Engineer: The target is ribosome-binding factor A from an unclassified gammaproteobacterium, possibly just one domain of it: MTNRIYKIQDLLHKEIAQLLLKDVNNPALDGFITISGVSVSKDLKNAEIFFTTLNTKKTKIEDELNKSKNFIKNELSKRVHLKRVPNLKFTYDKTSESSQRIDNIIKTFNASEKQ

The starting binder is an antibody Fv: VH: EVQLQESGPSLVKPSQTLSLTCSVTGDSITSGSASWIRKFPGNKLEYMGYILYSGITNYHPSLKSRISITRDTSKNQYYLQLNSVTTEDTATYYCASLFGEVWGAGTTVTVSS VL: DIVLTQSPATLSVTPGDSVSLSCRASQSVDDDLHWYQQKSHESPRLLIKYADELMSGIPSRFSGSGSGTDFTLSINSVETEDFGMYFCQQDYGDPDTFGGGTKLEIK

In silico complex, binder last:
């Protein structure tokens, strides 16, 4: 994997997280959605966006994110200066269920200070 | 518009630690990540390393044992620490956005007794 | 390390001349090759990214070409503000590296 791909994955992670927080007003996406990782193909044409959520209806959230993927790609193209903005696919991070349990325990101890 | 400004000492003695600060102002899609580059006398550029938005760092292999890049996101600042400097570390030091779109003005550091 | 070899080291021209600057990589960097300009007492300025994509605000007399190992920066009709150092940079490999530079100077 090239340094360029690592930098692009980091950029997309940041910008998609910000878009989901500020600019996507879809009530079906209600709940805490966290981008847990980004994987960009070697040809830079496709990006898989991994997410976690506290919402128990994770399949519905995944479907709604993928219904919004072209809107999100268009908003990315206004924010980033890449040669090409890759096509997006949102995938629920199945390893996140163990991570969410651990993270929720930590948040209980630190509830007033963290974001 | 994003602006970057390096600050720190202009003279450091051999064996000491060089510490520089990059202060970032303005709104940018590249906020949260940064690179450090230095220019030696004789116009040779060296990419020292970077810190990603995620907090992951990457360092030039020749510097890995003595370099540290950190940040304080609440202050919009990035830091370079280079331990055990020698006269060969005399250079102009720049911070830049991760993809090189914006560079600071640079700060010249001389390592001398 | 991927070595970038720039030639010529110095290029002396008269304003109005057209020039080409070469950057050769020791191994393929695909199109992850970028060009910077640095004038005396200034910081580097990104001119071209991904071998041939001109940055916003850079005059159209600048252009880039190449892929793999051989890259060219062209300046059509050099202007007095163009004199200075030109560097290529790759971020395909780890670590990122710069070429040794080409000095564009007035004849």

Where do they meet?

Analyst: At a largely basic site comprising target T2, the helix from N3 to K14, and loop residues K42, L44 and H81 to R84. Binder residues carry H: or L: for the heavy or light chain, numbered sequentially along each, while target residues have no prefix. The heavy chain lies along the helix, and the light chain surrounds N3 and R4 and reaches K83. All structures and outcomes here come from computational predictions of the interface, not from measurements.

Engineer: Call the best design at any point the parent. What happens with H:Y53→F and H:S54→G?

Analyst: The variant ranks lower. In the parent, both CDR-H2 residues hydrogen-bond to D10 through their backbones, and H:Y53 rests against K14. Glycine might loosen this loop, but the variant's placement is too uncertain to tell.

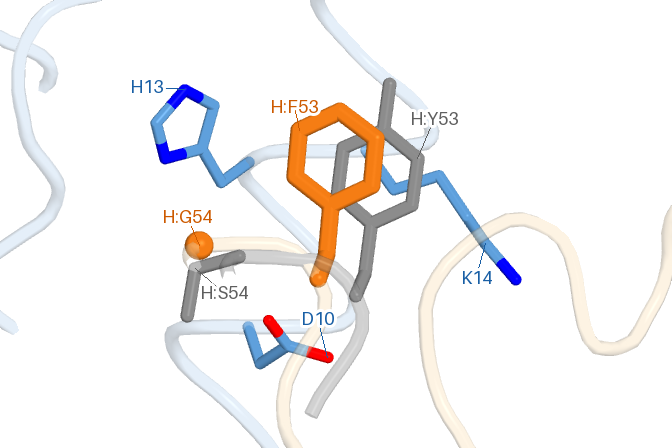
H:Y53→F and H:S54→G beside target D10, H13 and K14, with old side chains gray, new ones orange and target residues blue. Throughout, dashed lines are the polar contacts of just the one model drawn; the text counts only contacts that most of the models share.

Engineer: What about H:S31→N, H:L52→T and L:E53→Y?

Analyst: This is expected to be a far weaker binder. Originally H:S31 grazes K14, H:L52 lies against D10 and L:E53 against K83. No reliable arrangement emerges for the variant, so the cause stays open.

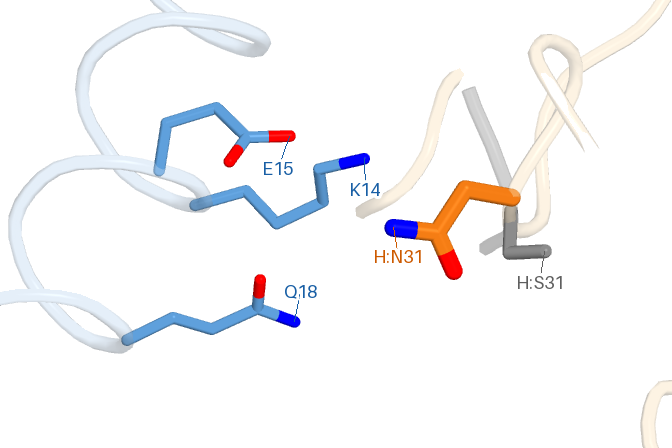
H:S31→N near target K14, E15 and Q18.

Engineer: And H:S54→L with L:E53→Y?

Analyst: The pair is expected to enhance affinity and becomes the parent. Leucine keeps the backbone bond to D10 and adds contact with H13, while tyrosine in CDR-L2 still lies against K83. Nearby salt bridges rearrange, including a new one from L:D52 to K83. Extra nonpolar surface may help, though neither replacement is isolated.

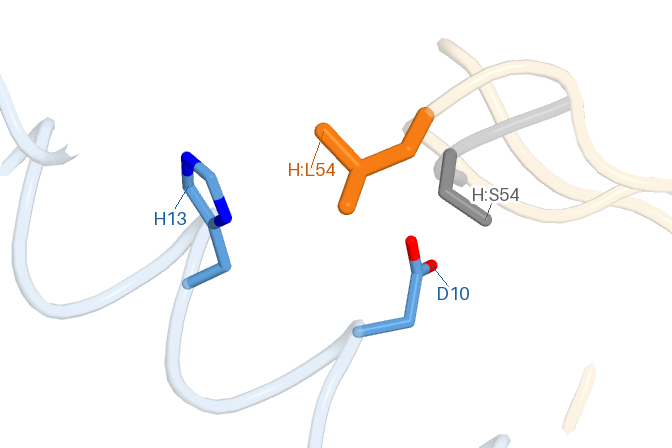
H:S54→L beside target D10 and H13.

Engineer: How do H:I29→L, H:I56→N and H:N58→T fare?

Analyst: They rank about level with the parent, which stays. The backbone bond from H:29 to K14 disappears, H:56 has no lasting contact either way, and H:58 only brushes N3. These positions appear peripheral.

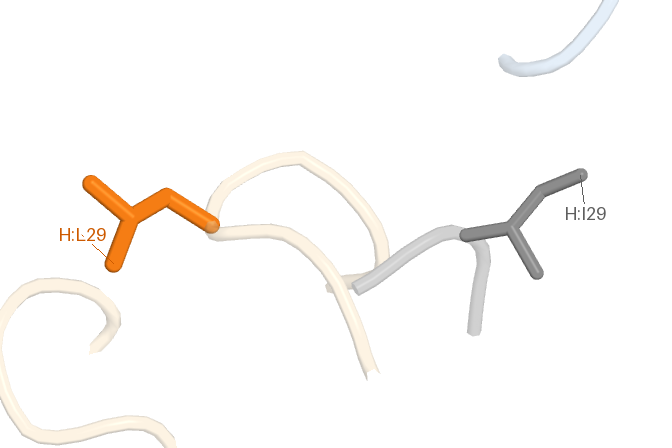
H:I29→L, with the old binder overlaid on the new pose and no target residue close enough to draw.

Engineer: Suppose we take H:L54→T and L:D32→E.

Analyst: That is expected to hurt. Threonine retains the D10 bond and H13 contact, and glutamate in CDR-L1 keeps aspartate's salt bridge to R4. With these preserved, the contacts don't explain the drop.

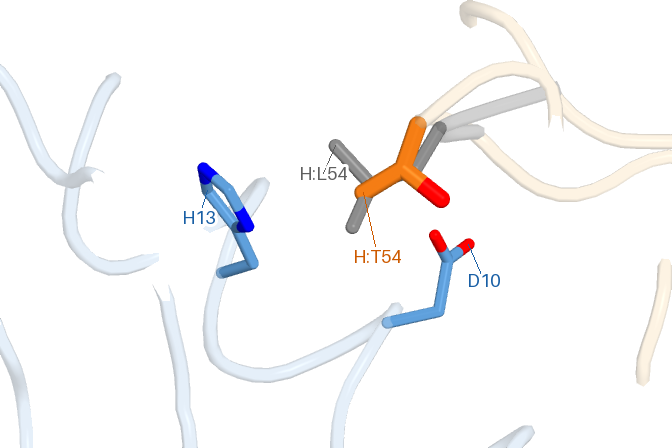
H:L54→T next to target D10 and H13.

Engineer: What does L:Y50→K do alone?

Analyst: It ranks higher and is carried forward. The CDR-L2 tyrosine touches R4, L82 and K83. Lysine gives up L82 but keeps the others, including a backbone bond to K83. Although it puts a positive charge near R4, that arginine gains contacts with H:F99 and L:H34. Perhaps a slimmer, flexible side chain lets R4 settle better.

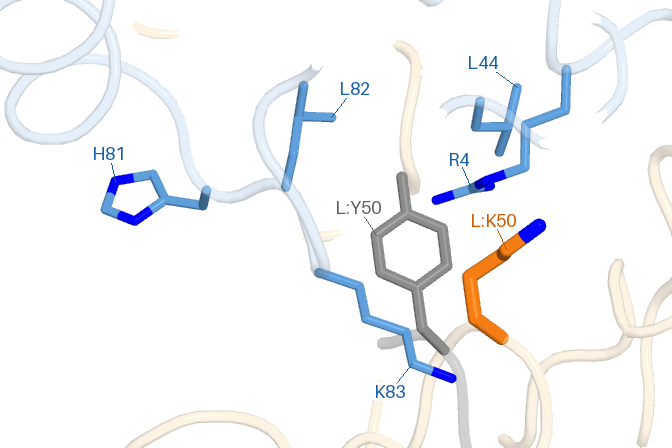
L:Y50→K among target R4, L44, H81, L82 and K83.

Engineer: Then H:I56→N together with L:K50→Q?

Analyst: The variant is expected to be a stronger binder, so it takes over as parent. Glutamine keeps lysine's contacts without the like charge beside R4, and L:D31 gains a salt bridge to R84. Asparagine loses isoleucine's contact with A111. Relief of repulsion is a plausible reason, but the two replacements share the result.

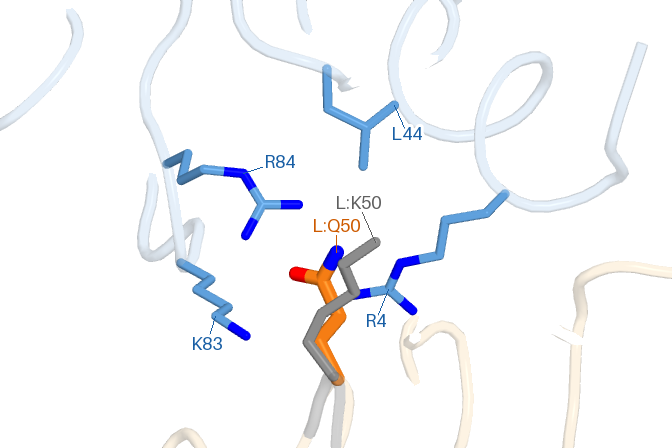
L:K50→Q with target R4, L44, K83 and R84.

Engineer: What comes of H:I29→T, H:A34→L and L:M55→E?

Analyst: Together they are expected to help, and all three are kept. H:I29 only skims K14, and none of the new residues holds a steady target contact. Elsewhere, L:Y53 replaces L:K49 against L82, and L:D94 regains N3. The effect may be indirect, and the contacts offer no clear explanation.

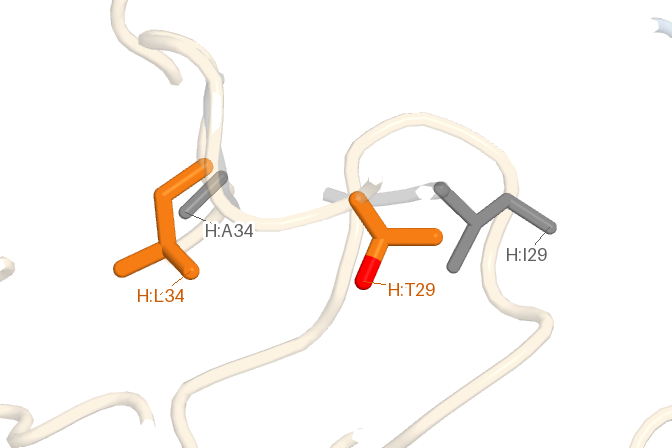
H:I29→T and H:A34→L, with no target residue near enough to draw.

Engineer: How about L:Y53→F?

Analyst: Predicted affinity is essentially unchanged, so tyrosine stays. Phenylalanine covers L82 and K83 as before and also reaches H81. The hydroxyl seems dispensable.

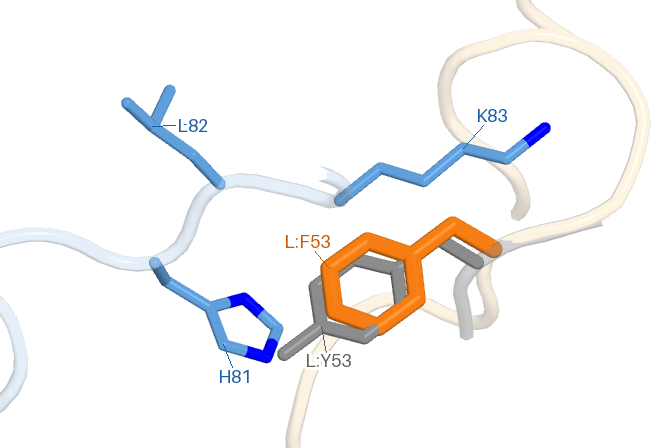
L:Y53→F against target H81, L82 and K83.

Engineer: And L:Y92→H in CDR-L3?

Analyst: It ranks about the same and is not adopted. Either ring lies against T2, and the bond to N3 runs between backbones, which probably makes it tolerant of the swap.

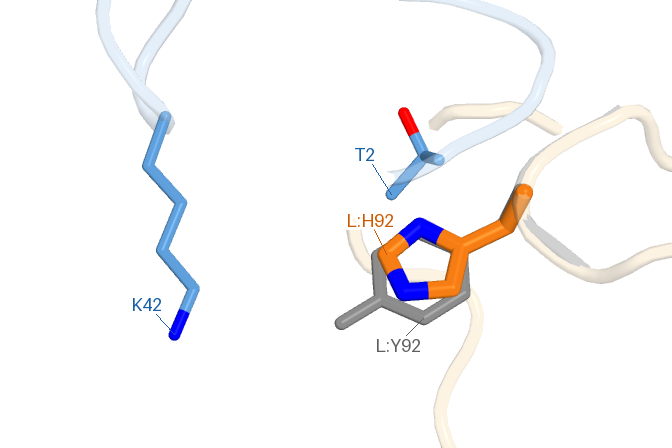
L:Y92→H near target T2 and K42.

Engineer: In the same loop, what about L:D96→Y?

Analyst: This replacement is expected to reduce affinity. Aspartate hydrogen-bonds to N3 and forms a salt bridge with K7, whereas tyrosine merely leans on both. The backbone bonds from L:D91 and L:G93 to N3 also go. A bulky ring seems a poor substitute in this polar spot.

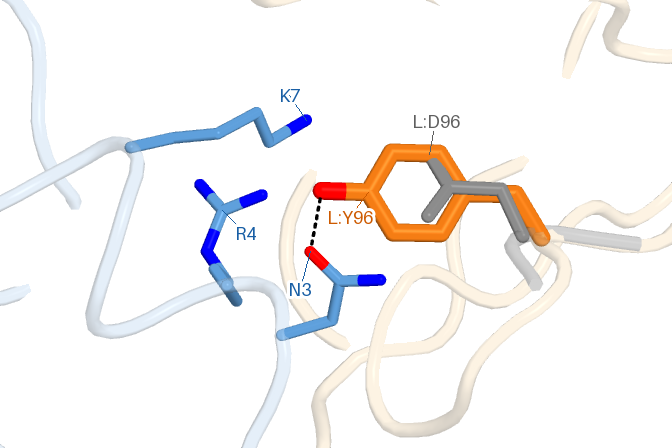
L:D96→Y beside target N3, R4 and K7.

Engineer: Does L:D30→P matter?

Analyst: It is expected to make little difference, and the parent stands. This CDR-L1 aspartate hardly reaches K42, so little seems lost when proline makes no lasting contact.

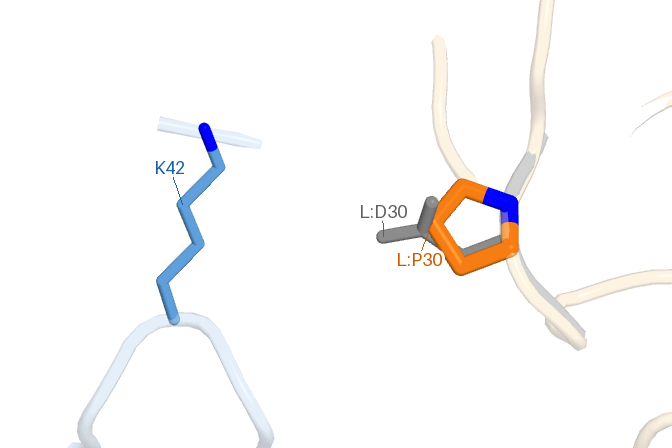
L:D30→P near target K42.

Engineer: What happens with H:F99→I and L:Q50→Y?

Analyst: The variant ranks far lower. In CDR-H3, phenylalanine spans R4, K7, I8 and L11, but isoleucine only grazes K7 and L11. Tyrosine adds L82 while losing the backbone bond to K83, and L:H34 lets go of R4. Both replacements could be disturbing the fit around that arginine.

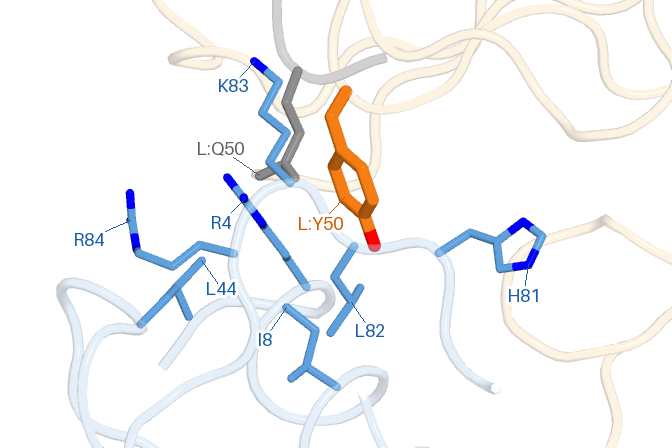
L:Q50→Y among target R4, I8, L44 and H81 to R84.

Engineer: Consider H:L52→K, H:Y53→E and L:Q50→W.

Analyst: These are expected to hurt greatly. The parent's residues contact D10, K14, R4 and K83. Charges near D10 and K14 might look complementary, but they replace packing side chains, and tryptophan may crowd R4. That is conjecture, since the variant has no dependable pose.

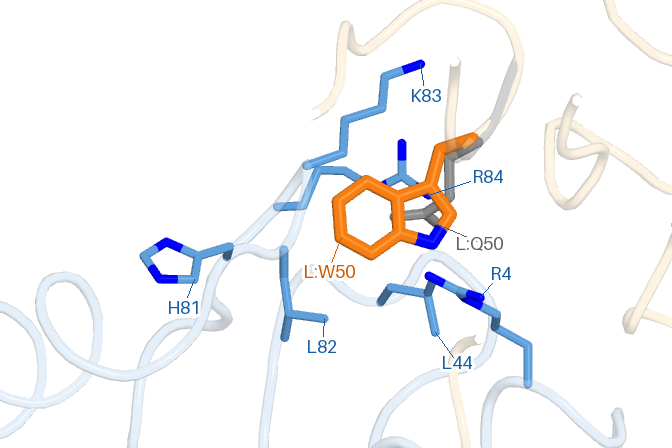
L:Q50→W, with the variant overlaid on the earlier design's pose, near target R4, L44 and H81 to R84.

Engineer: What about L:D96→N?

Analyst: It ranks on a par with the parent, which is retained. Asparagine trades the K7 salt bridge for a hydrogen bond and still bonds to N3. The same two backbone bonds to N3 vanish as with tyrosine, so their loss alone is unlikely to explain that earlier drop. Compact size and hydrogen bonding seem to matter more here than charge.

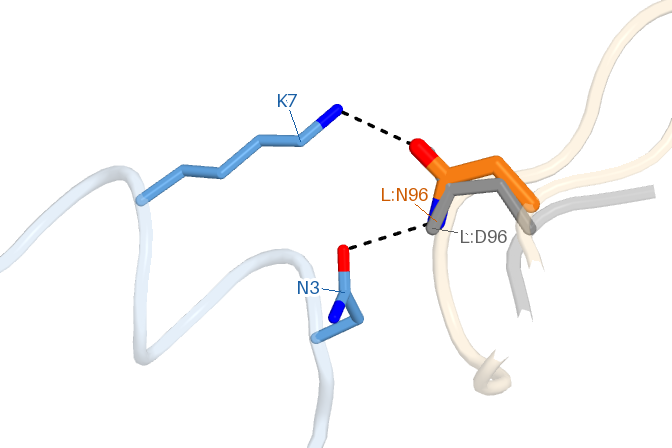
L:D96→N beside target N3 and K7.

Engineer: And restoring two starting residues, H:L54→S and L:Q50→Y?

Analyst: A much weaker binder is expected. Serine keeps the D10 bond but loses H13. Tyrosine still touches R4 and K83, but the backbone bond to K83 and the salt bridge from L:D31 to R84 are gone. This fits the earlier gains at both positions without separating them.

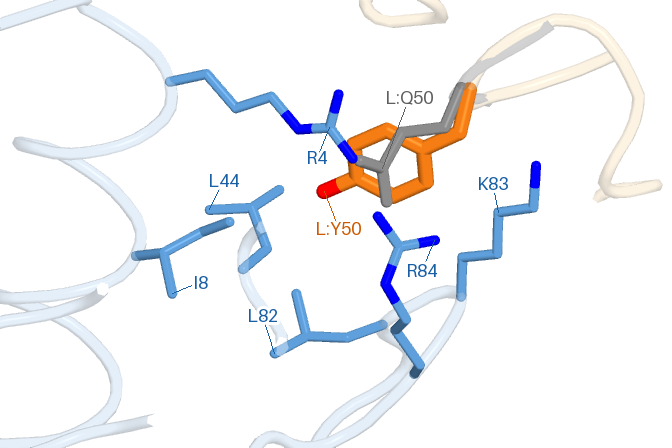
L:Q50→Y with target R4, I8, L44, L82, K83 and R84.

Engineer: How do H:L54→R, H:F99→I and L:Q50→Y do?

Analyst: They are expected to reduce affinity sharply. Arginine touches H13 but loses the D10 bond, and isoleucine holds only K7. Tyrosine adds L82 and keeps the K83 bond this time, yet L:H34 again loses R4. Every return to tyrosine at L:50 fares badly, though always alongside other replacements.

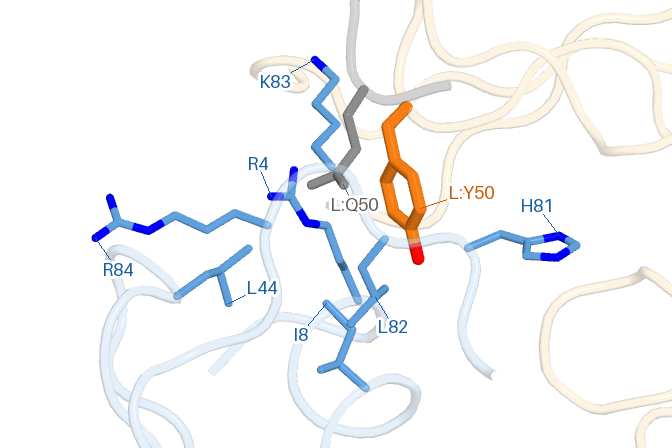
L:Q50→Y surrounded by target R4, I8, L44 and H81 to R84.

Engineer: What about H:S28→Y with H:L54→Y?

Analyst: The ranking hardly moves, and the parent stays. H:28 has no stable contact before or after. Tyrosine at H:54 preserves the D10 bond and H13 contact and adds K14, suggesting room for a large ring but no clear benefit.

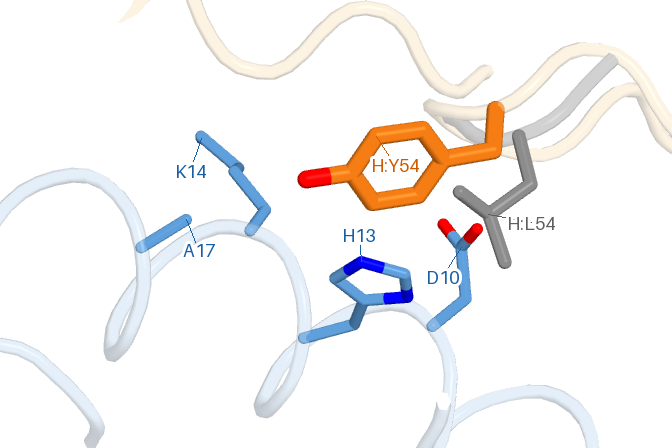
H:L54→Y near target D10, H13, K14 and A17.

Engineer: Which design comes out best overall?

Analyst: The one carrying H:I29→T, H:A34→L, H:S54→L, H:I56→N, L:Y50→Q, L:E53→Y and L:M55→E. It ranks far higher than the start, with a confidently predicted interface: VH: EVQLQESGPSLVKPSQTLSLTCSVTGDSTTSGSLSWIRKFPGNKLEYMGYILYLGNTNYHPSLKSRISITRDTSKNQYYLQLNSVTTEDTATYYCASLFGEVWGAGTTVTVSS VL: DIVLTQSPATLSVTPGDSVSLSCRASQSVDDDLHWYQQKSHESPRLLIKQADYLESGIPSRFSGSGSGTDFTLSINSVETEDFGMYFCQQDYGDPDTFGGGTKLEIK

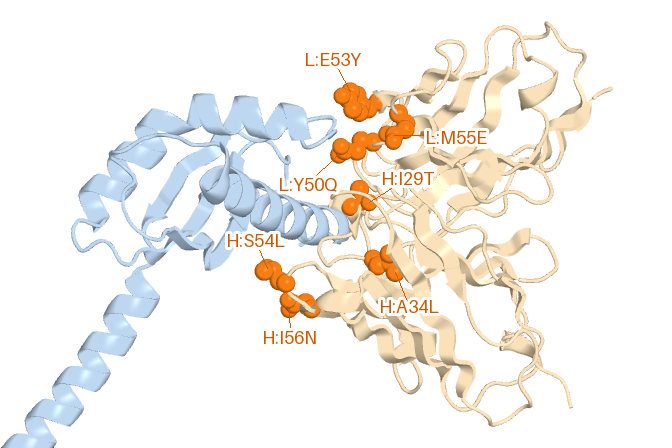
The final complex, with the target pale blue, the binder pale orange and side chains that differ from the start as orange spheres.

Engineer: So what does this target want from a binder?

Analyst: The predictions favor an acidic, polar light-chain surface around the basic residues: L:D91 at R4 and K7, L:D31 at K83 and R84, and L:D52 at K83, with L:H34 hydrogen-bonding to R4. They favor a slim, preferably neutral side chain such as glutamine at L:50, aspartate or asparagine at L:96, and tyrosine or phenylalanine at L:53 over L82 and K83.

Along the helix, they favor keeping the ring of H:F99 across R4, K7, I8 and L11, the packing of H:L52 and H:Y53, and the CDR-H2 backbone bonds to D10, with leucine or tyrosine at H:54 covering H13. They argue against tyrosine at L:50 or L:96. Shrinking H:F99 or putting charges at H:52 to H:54 also looks risky, though that evidence comes only from combined replacements.